# Side-chain preferences of a minibinder against a monooxygenase reductase

A glutamine near the target's C-terminus formed a hub of the binding site, met by both a helix and a loop of the starting 94-residue minibinder. The target was the reductase component of 4-nitrophenol 4-monooxygenase/4-nitrocatechol 2-monooxygenase from Cyanobacteriota, or possibly one domain of it. All structures and binding changes described here were computed predictions, not experimental observations.

Target sequence: MLDDNAKRTLLRHLPHPLNICGVKEGEEINGFTLSWTTQASFKPPMIAIGVRQDSRSHAMIKASQVFAVSFLDKSQKDMAETFFKPQKGEGSKFGDVDYTLGEATGCPIIQSALGYIECRVRGSLEEGDHSIFLGEVVASELYREGEPLLLQDTPWQYGG

Starting binder: GKKVELVFSEEFIEKMKKAATEEDEEKRLQDMLDLLMDEAQDNGATVMVPKEDKELINLLRALIDKVAEDDLEGMEEERKAFEKYFEGHVVEDQ

Backbone model:
């Protein structure tokens, strides 16, 4: 039997980062805060991400079959907050945040992050209100060392 | 932005009444917040709320008082206030 309190409590115990997912379709550029991520394979290297089915970014990933993830440092909580609402890219910026386009995918990458990966979608599951996109990591770079920004270390409550 | 709907059904009101009887204030606030966030999720929207936000805490206390008083009109006022508060905290793409 599904116990709502137990389900909520246990799902919130799953450790989640706060990173920025960058997506591109044609000339349209979007960025949003991504929390639902997990490593999904060593060979080839893969990541799984959860994305709301009713979002513009979801449609862009389905159409383009690529995405990028910029990994935030624990000091970058304000940047994660900015991207809770998706940010449109224009002139190599999300508002005041600089991005470049990844060479493998064309997806936007946040230059001030710790580093990034670029992914090609290998499959998806669309059974709930979020789709799971399985992405093969096809490019990566570490800009600097740091510590991950984790949802559990913030004052925010989300999910469960 | 995205609209948030909270439905205060008879069943949901009974859950709120039970939560409002918790004697520890911190747990009482957390339990009430959990119920409201679950209800928003059930109606198609999820939110990222700052637990330390004074506006949130004040709204929770006001709702708890109305629930404890069995004040149905007051509960409806707070339902609307929470919808507006949550609409400012919707996570749209995650």
């Amino acid at each position: 039997m599904l116990d709502d309190n137990a389900k909520r409590t246990l799902l919130r115990h799953l450790p989640h980062p706060l990173n920025i997912c960058g997506v591109k379709e044609g000339e349209e550029i979007n960025g949003f805060t991504l929390s639902w991520t997990t490593q999904a394979s060593f060979k080839p290297p893969m990541i799984a991400i959860g994305v709301r089915q009713d979002s513009r970014s979801h449609a862009m990933i389905k159409a383009s079959q690529v995405f990028a993830v910029s990994f935030l440092d624990k000091s970058q909580k304000d940047m994660a907050e900015t991207f809770f609402k998706p940010q449109k890219g224009e002139g190599s910026k999300f508002g005041d945040v600089d991005y470049t386009l990844g060479e493998a995918t064309g997806c936007p990458i946040i230059q001030s992050a710790l580093g990034y990966i670029e992914c090609r979608v290998r499959g998806s599951l669309e059974e709930g209100d979020h789709s799971i996109f399985l992405g093969e990591v096809v490019a990566s770079e570490l800009y600097r060392e740091g510590e991950p920004l984790l949802l559990q270390d913030t004052p925010w409550q989300y999910g469960g | 932005g995205k609209k948030v709907e909270l439905v205060f059904s008879e069943e949901f009101i009974e859950k709120m009444k039970k939560a409002a009887t918790e004697e520890d204030e911190e747990k009482r606030l957390q339990d009430m917040l959990d119920l409201l966030m679950d209800e928003a999720q059930d109606n198609g929207a999820t939110v990222m709320v700052p637990k330390e936000d004074k506006e949130l805490i004040n709204l929770l206390r006001a709702l708890i008082d109305k629930v404890a008083e069995d004040d149905l009109e007051g509960m409806e006022e707070e339902r609307k206030a929470f919808e507006k508060y949550f609409e400012g905290h919707v996570v749209e793409d995650q």

The binder's second helix faced that glutamine, Q157, and presented acidic side chains to target R8 and R12. The following loop ran along target P155 to Y158, while the binder's tail reached target S35, W36, R52 and F84. Each candidate carried substitutions in the working design, the best binder up to that point.

## 1. Q30N and K51P

This pair was predicted to impair binding severely. Binder Q30 had hydrogen-bonded to target Q157, and binder K51 had formed a backbone hydrogen bond with target P155. Proline lacks an amide hydrogen and asparagine has a shorter reach, so either link may have failed, but the candidate could not be placed reliably on the target.

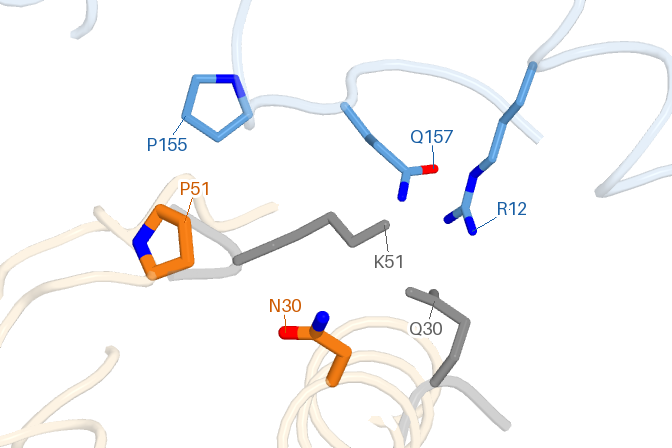
Q30N and K51P near target R12, P155 and Q157, with old side chains gray, new ones orange and target residues blue. Each close-up shows one of several predicted models, with close polar atoms joined by dashes; the text goes by what most predictions agree on, which may be fewer bonds.

## 2. K51V, D93L and Q94N

Together these substitutions were predicted to boost binding, and all entered the working design. Binder V51 kept the backbone bond to target P155. Binder L93 exchanged the aspartate's hydrogen bonds with target R52 and S57 for packing against target T33, F84 and Y158, whose aromatic rings plausibly suited leucine. Binder N94 still bonded to the backbone of target S35 and W36 and now paired its own backbone with target T33 and R52. The individual contributions were not separated.

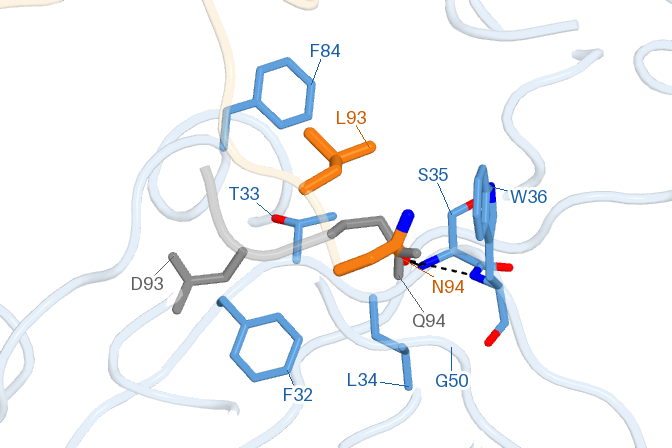
D93L and Q94N among target T33, S35, W36 and F84.

## 3. Q30G, D34Y and D38F

This candidate was expected to be a much weaker binder. The new rings lay against the target's arginines, but the salt bridges from binder D34 to target R8 and R12, and from binder D38 to target R8, were gone. Glycine also gave up a hydrogen bond to target Q157. A new bridge from binder D42 to target R8 apparently could not compensate.

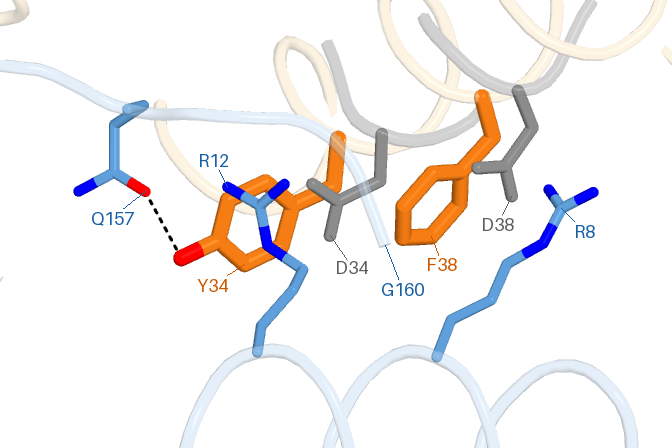
D34Y and D38F beside target R8, R12 and Q157.

## 4. E52P

E52P was predicted to diminish binding. The glutamate had only grazed target P155, and proline made no lasting contact. Binder D34 and M37 lost interactions with target Q157, suggesting that a stiffer loop disturbed the helix indirectly.

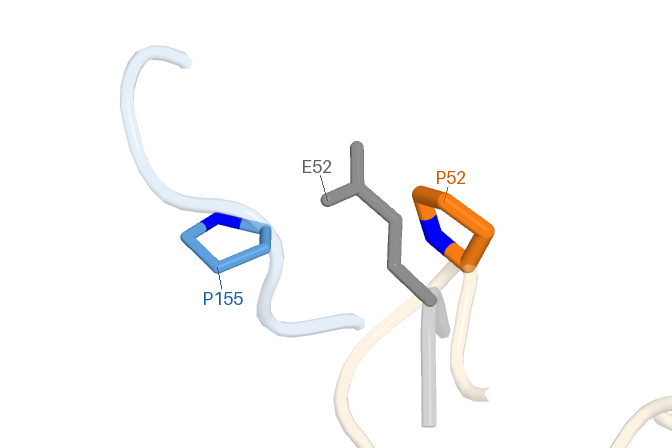
E52P next to target P155.

## 5. D38V and L93E

These substitutions were predicted to diminish binding sharply. Valine touched target R8 but could not pair with its charge. Binder E93 left target T33, F84 and Y158 to hydrogen-bond with target S55 and S57, near where the original aspartate had sat, and binder N94 lost its backbone bonds to target T33 and R52. Either change could have been costly.

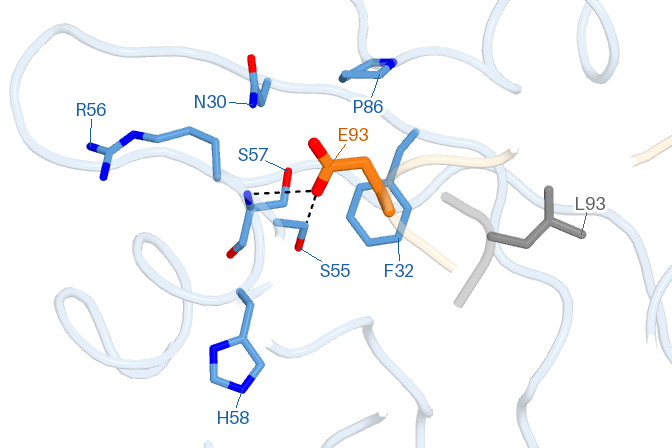
L93E near target F32, S55, S57 and P86, with the old binder laid onto the new pose.

## 6. M37Q

M37Q was predicted to impair binding. Methionine's packing against target Q157 gave way to a hydrogen bond, and binder M48 lost contact with target L151. In this setting, the new bond may not have repaid the cost of taking a polar group out of water.

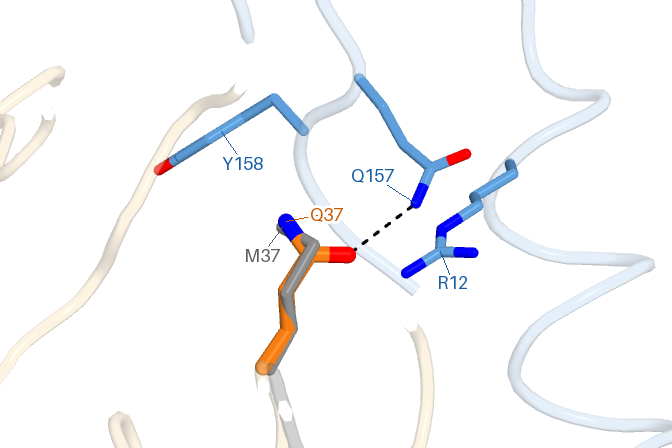
M37Q beside target R12, Q157 and Y158.

## 7. D38E and P50A

With this pair, the candidate was expected to be a weaker binder. Binder E38 kept the salt bridge to target R8, but the longer side chain came near target D4, a possible source of repulsion. Binder A50 rested on target P155, which proline had only brushed, and its separate effect was unknown.

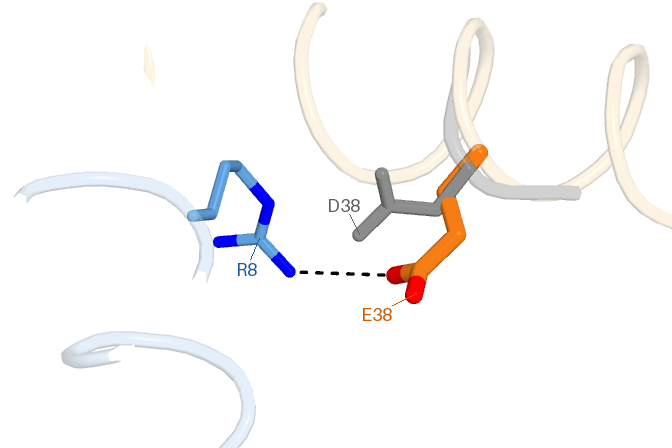
D38E facing target R8.

## 8. N94S

Shortening the binder's last residue with N94S was predicted to diminish binding. Serine retained bonds to the backbone of target T33, S35 and W36 and added one to target G50, but lost the backbone pairing with target R52. Asparagine may have positioned the tail better.

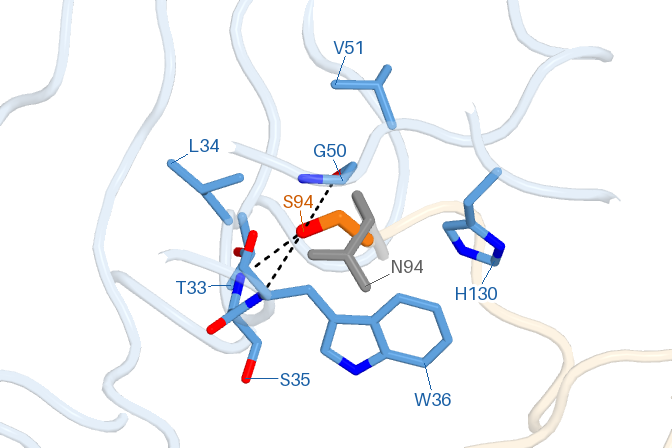
N94S among target T33, S35, W36 and G50.

## 9. K2R, D38S and V49E

This combination was predicted to impair binding greatly. No dependable arrangement of the complex emerged, so the cause remained uncertain. D38S removed a charge partner of target R8, K2R kept a positive charge that had lain near target R52, and V49E put an acid where the binder's backbone had paired with target Q157.

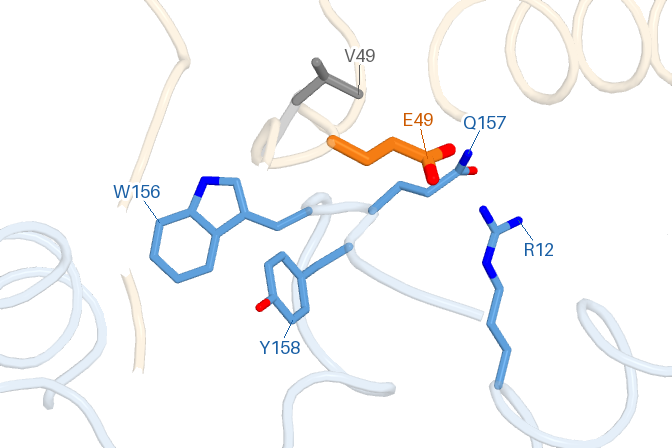
V49E near target R12, W156, Q157 and Y158, with the variant laid onto the earlier design's pose.

## 10. D34K and E92K

The two charge reversals were expected to give a far weaker binder. Binder D34 had bridged target R8 and R12, which would probably repel lysine, while binder E92 had contacted target F84 and P86. The candidate's position was too uncertain to assign new contacts.

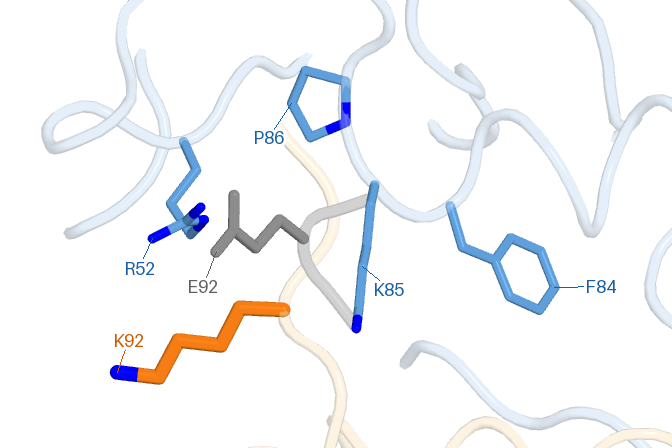
E92K with target R52, F84, K85 and P86.

## 11. P50D

P50D was predicted to improve binding and was carried forward. Aspartate settled against target P155, whereas proline had made only glancing contact with target P155 and W156. A less constrained loop may have helped, though the contacts offered no clear explanation. Binder M48 lost contact with target L151 here too, so that loss alone was unlikely to explain earlier setbacks.

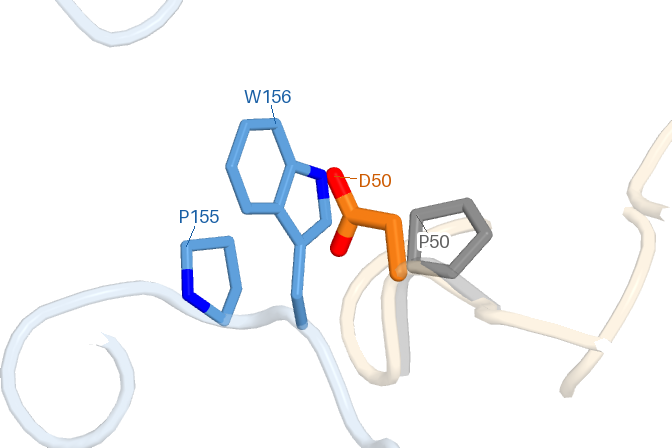
P50D beside target P155 and W156.

## 12. L33F, L93F and N94M

These hydrophobic substitutions were predicted to diminish binding markedly. Binder F93 kept leucine's packing partners, and binder F33 leaned on target Q157, which lost contacts with binder D34 and M37. Binder M94 touched target V51 but made none of asparagine's hydrogen bonds. Crowding at the helix and a loosened tail were both plausible causes.

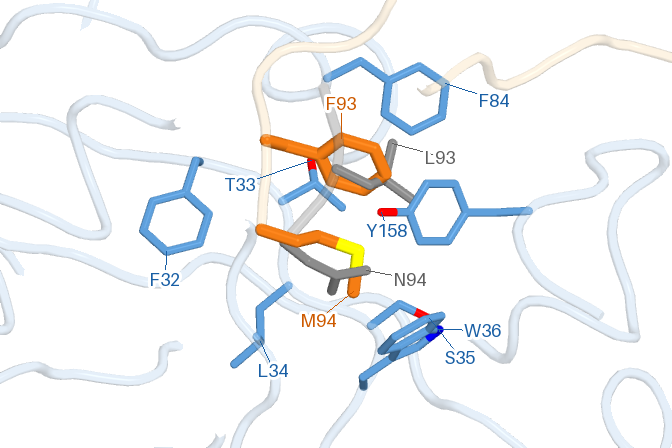
L93F and N94M among target T33, S35, W36, F84 and Y158.

## 13. M48Y, E92R and L93Y

A much weaker binder was expected from this trio. Binder Y48 kept target F84 but lost target W156 and Y158, and binder Y93 left leucine's site for target P86. Binder R92 forfeited the glutamate's salt bridge to target R52 and backbone bond to target F84. Added bulk and like-charge repulsion may both have contributed.

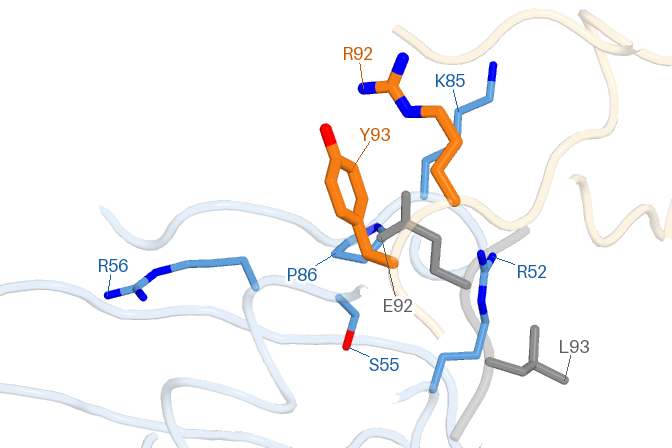
E92R and L93Y near target R52, K85 and P86, with the old binder laid onto the new pose.

## 14. M37Q and T46Y

This pair was predicted to boost binding and joined the working design. Binder Y46 kept threonine's contact with target Y158, while also lying against target R52 and hydrogen-bonding to target D129. Binder Q37 bonded to both the side chain and backbone of target Q157, and binder Q41 reached the backbone of target G160, although binder E92 lost its salt bridge. Because M37Q alone had been unfavorable in an earlier background, the tyrosine probably supplied or enabled the gain, but it was never tested alone.

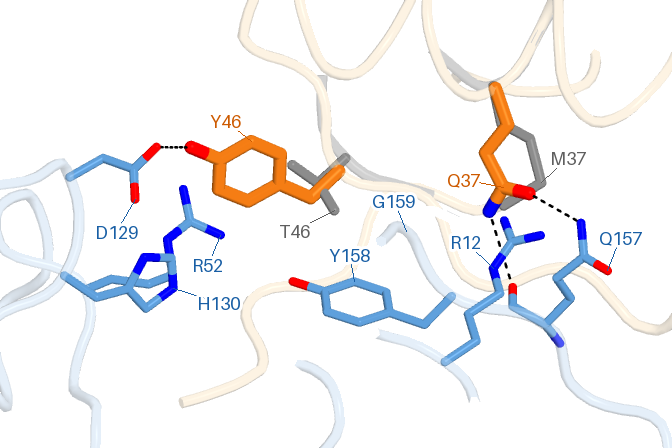
M37Q and T46Y with target R52, D129, Q157 and Y158.

## 15. D50L

D50L was predicted to impair binding. Leucine kept the contact with target P155 and added target W156, so lost packing could not explain the result. Aspartate may have better suited the loop's shape or its exposure to water.

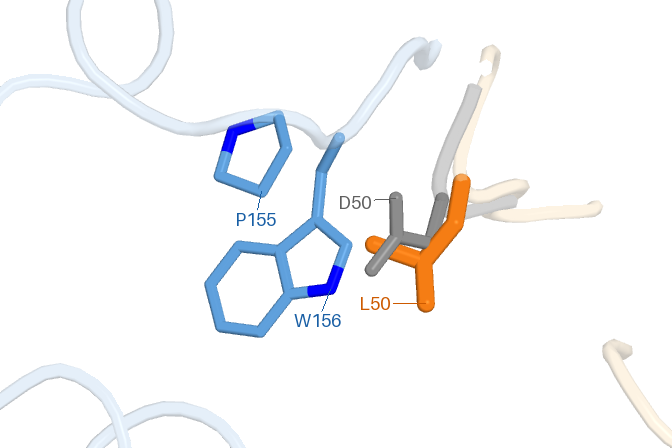
D50L against target P155 and W156.

## 16. L33R, V47N and V90I

This candidate was expected to be a far weaker binder. All three positions had been at the fringe of the interface, and only binder I90 gained a bond, through its backbone to target K85. The damage may have been indirect, since binder D34 and Q37 lost hydrogen bonds to target Q157.

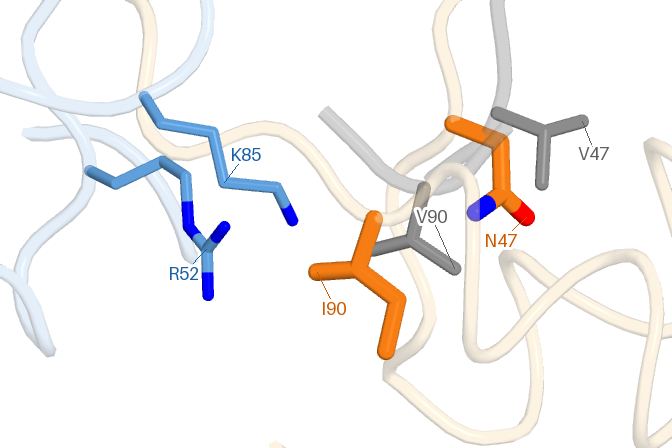
V47N and V90I with target R52 and K85.

## 17. M48W, V49H and E92L

These substitutions were predicted to impair binding severely. Binder W48 kept methionine's aromatic partners but not target L151, and binder H49 preserved the backbone bond to target Q157. Binder L92 lost the backbone bond to target F84 and only skimmed target R52 and P86. Binder D34 and Q37 also stopped bonding to target Q157, suggesting that both tail and helix were disturbed.

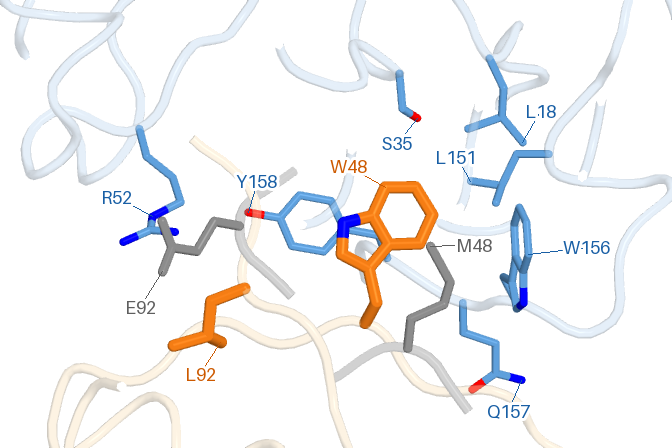
M48W and E92L near target R52, L151, W156 and Y158.

## The resulting design and the target's preferences

Candidate 14 was the best overall and was expected to be a much stronger binder than the starting design. It carried M37Q, T46Y, P50D, K51V, D93L and Q94N.

Final binder: GKKVELVFSEEFIEKMKKAATEEDEEKRLQDMLDLLQDEAQDNGAYVMVDVEDKELINLLRALIDKVAEDDLEGMEEERKAFEKYFEGHVVELN

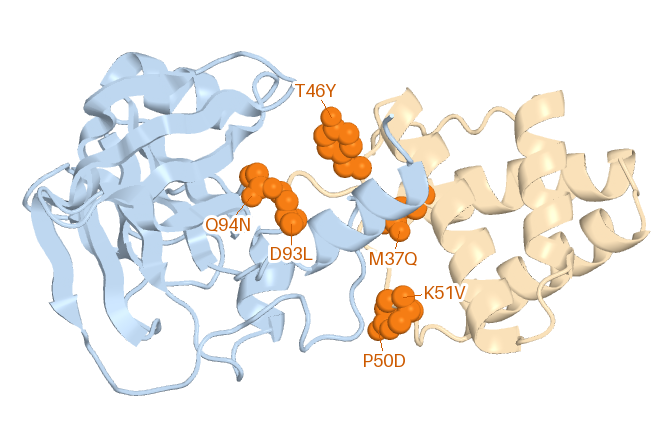
The whole final complex, with the target pale blue, the binder pale orange and side chains that differ from the start as orange spheres.

On the binder's helix, the predictions favored aspartates at 34 and 38 opposite the target's R8 and R12 patch, with hydrogen bonds converging on target Q157 from binder Q30, D34 and, when accompanied by Y46, Q37. In the binder's loop, they favored a tyrosine at 46 reaching target R52 and D129, a flexible methionine at 48 among the target's aromatic rings, and aspartate at 50. Valines at binder 49 and 51 supported backbone pairing with target Q157 and P155. In the binder's tail, they favored glutamate at 92 beside target R52, leucine at 93 against target F84 and Y158, and asparagine at 94 bonding to the target's backbone.

The predictions disfavored proline at binder 52, leucine at 50 and serine at 94, each tested alone. Evidence from combined substitutions also argued against removing the helix's acids or placing proline at binder 51, a positive charge at 92, or aromatic rings at 48 and 93.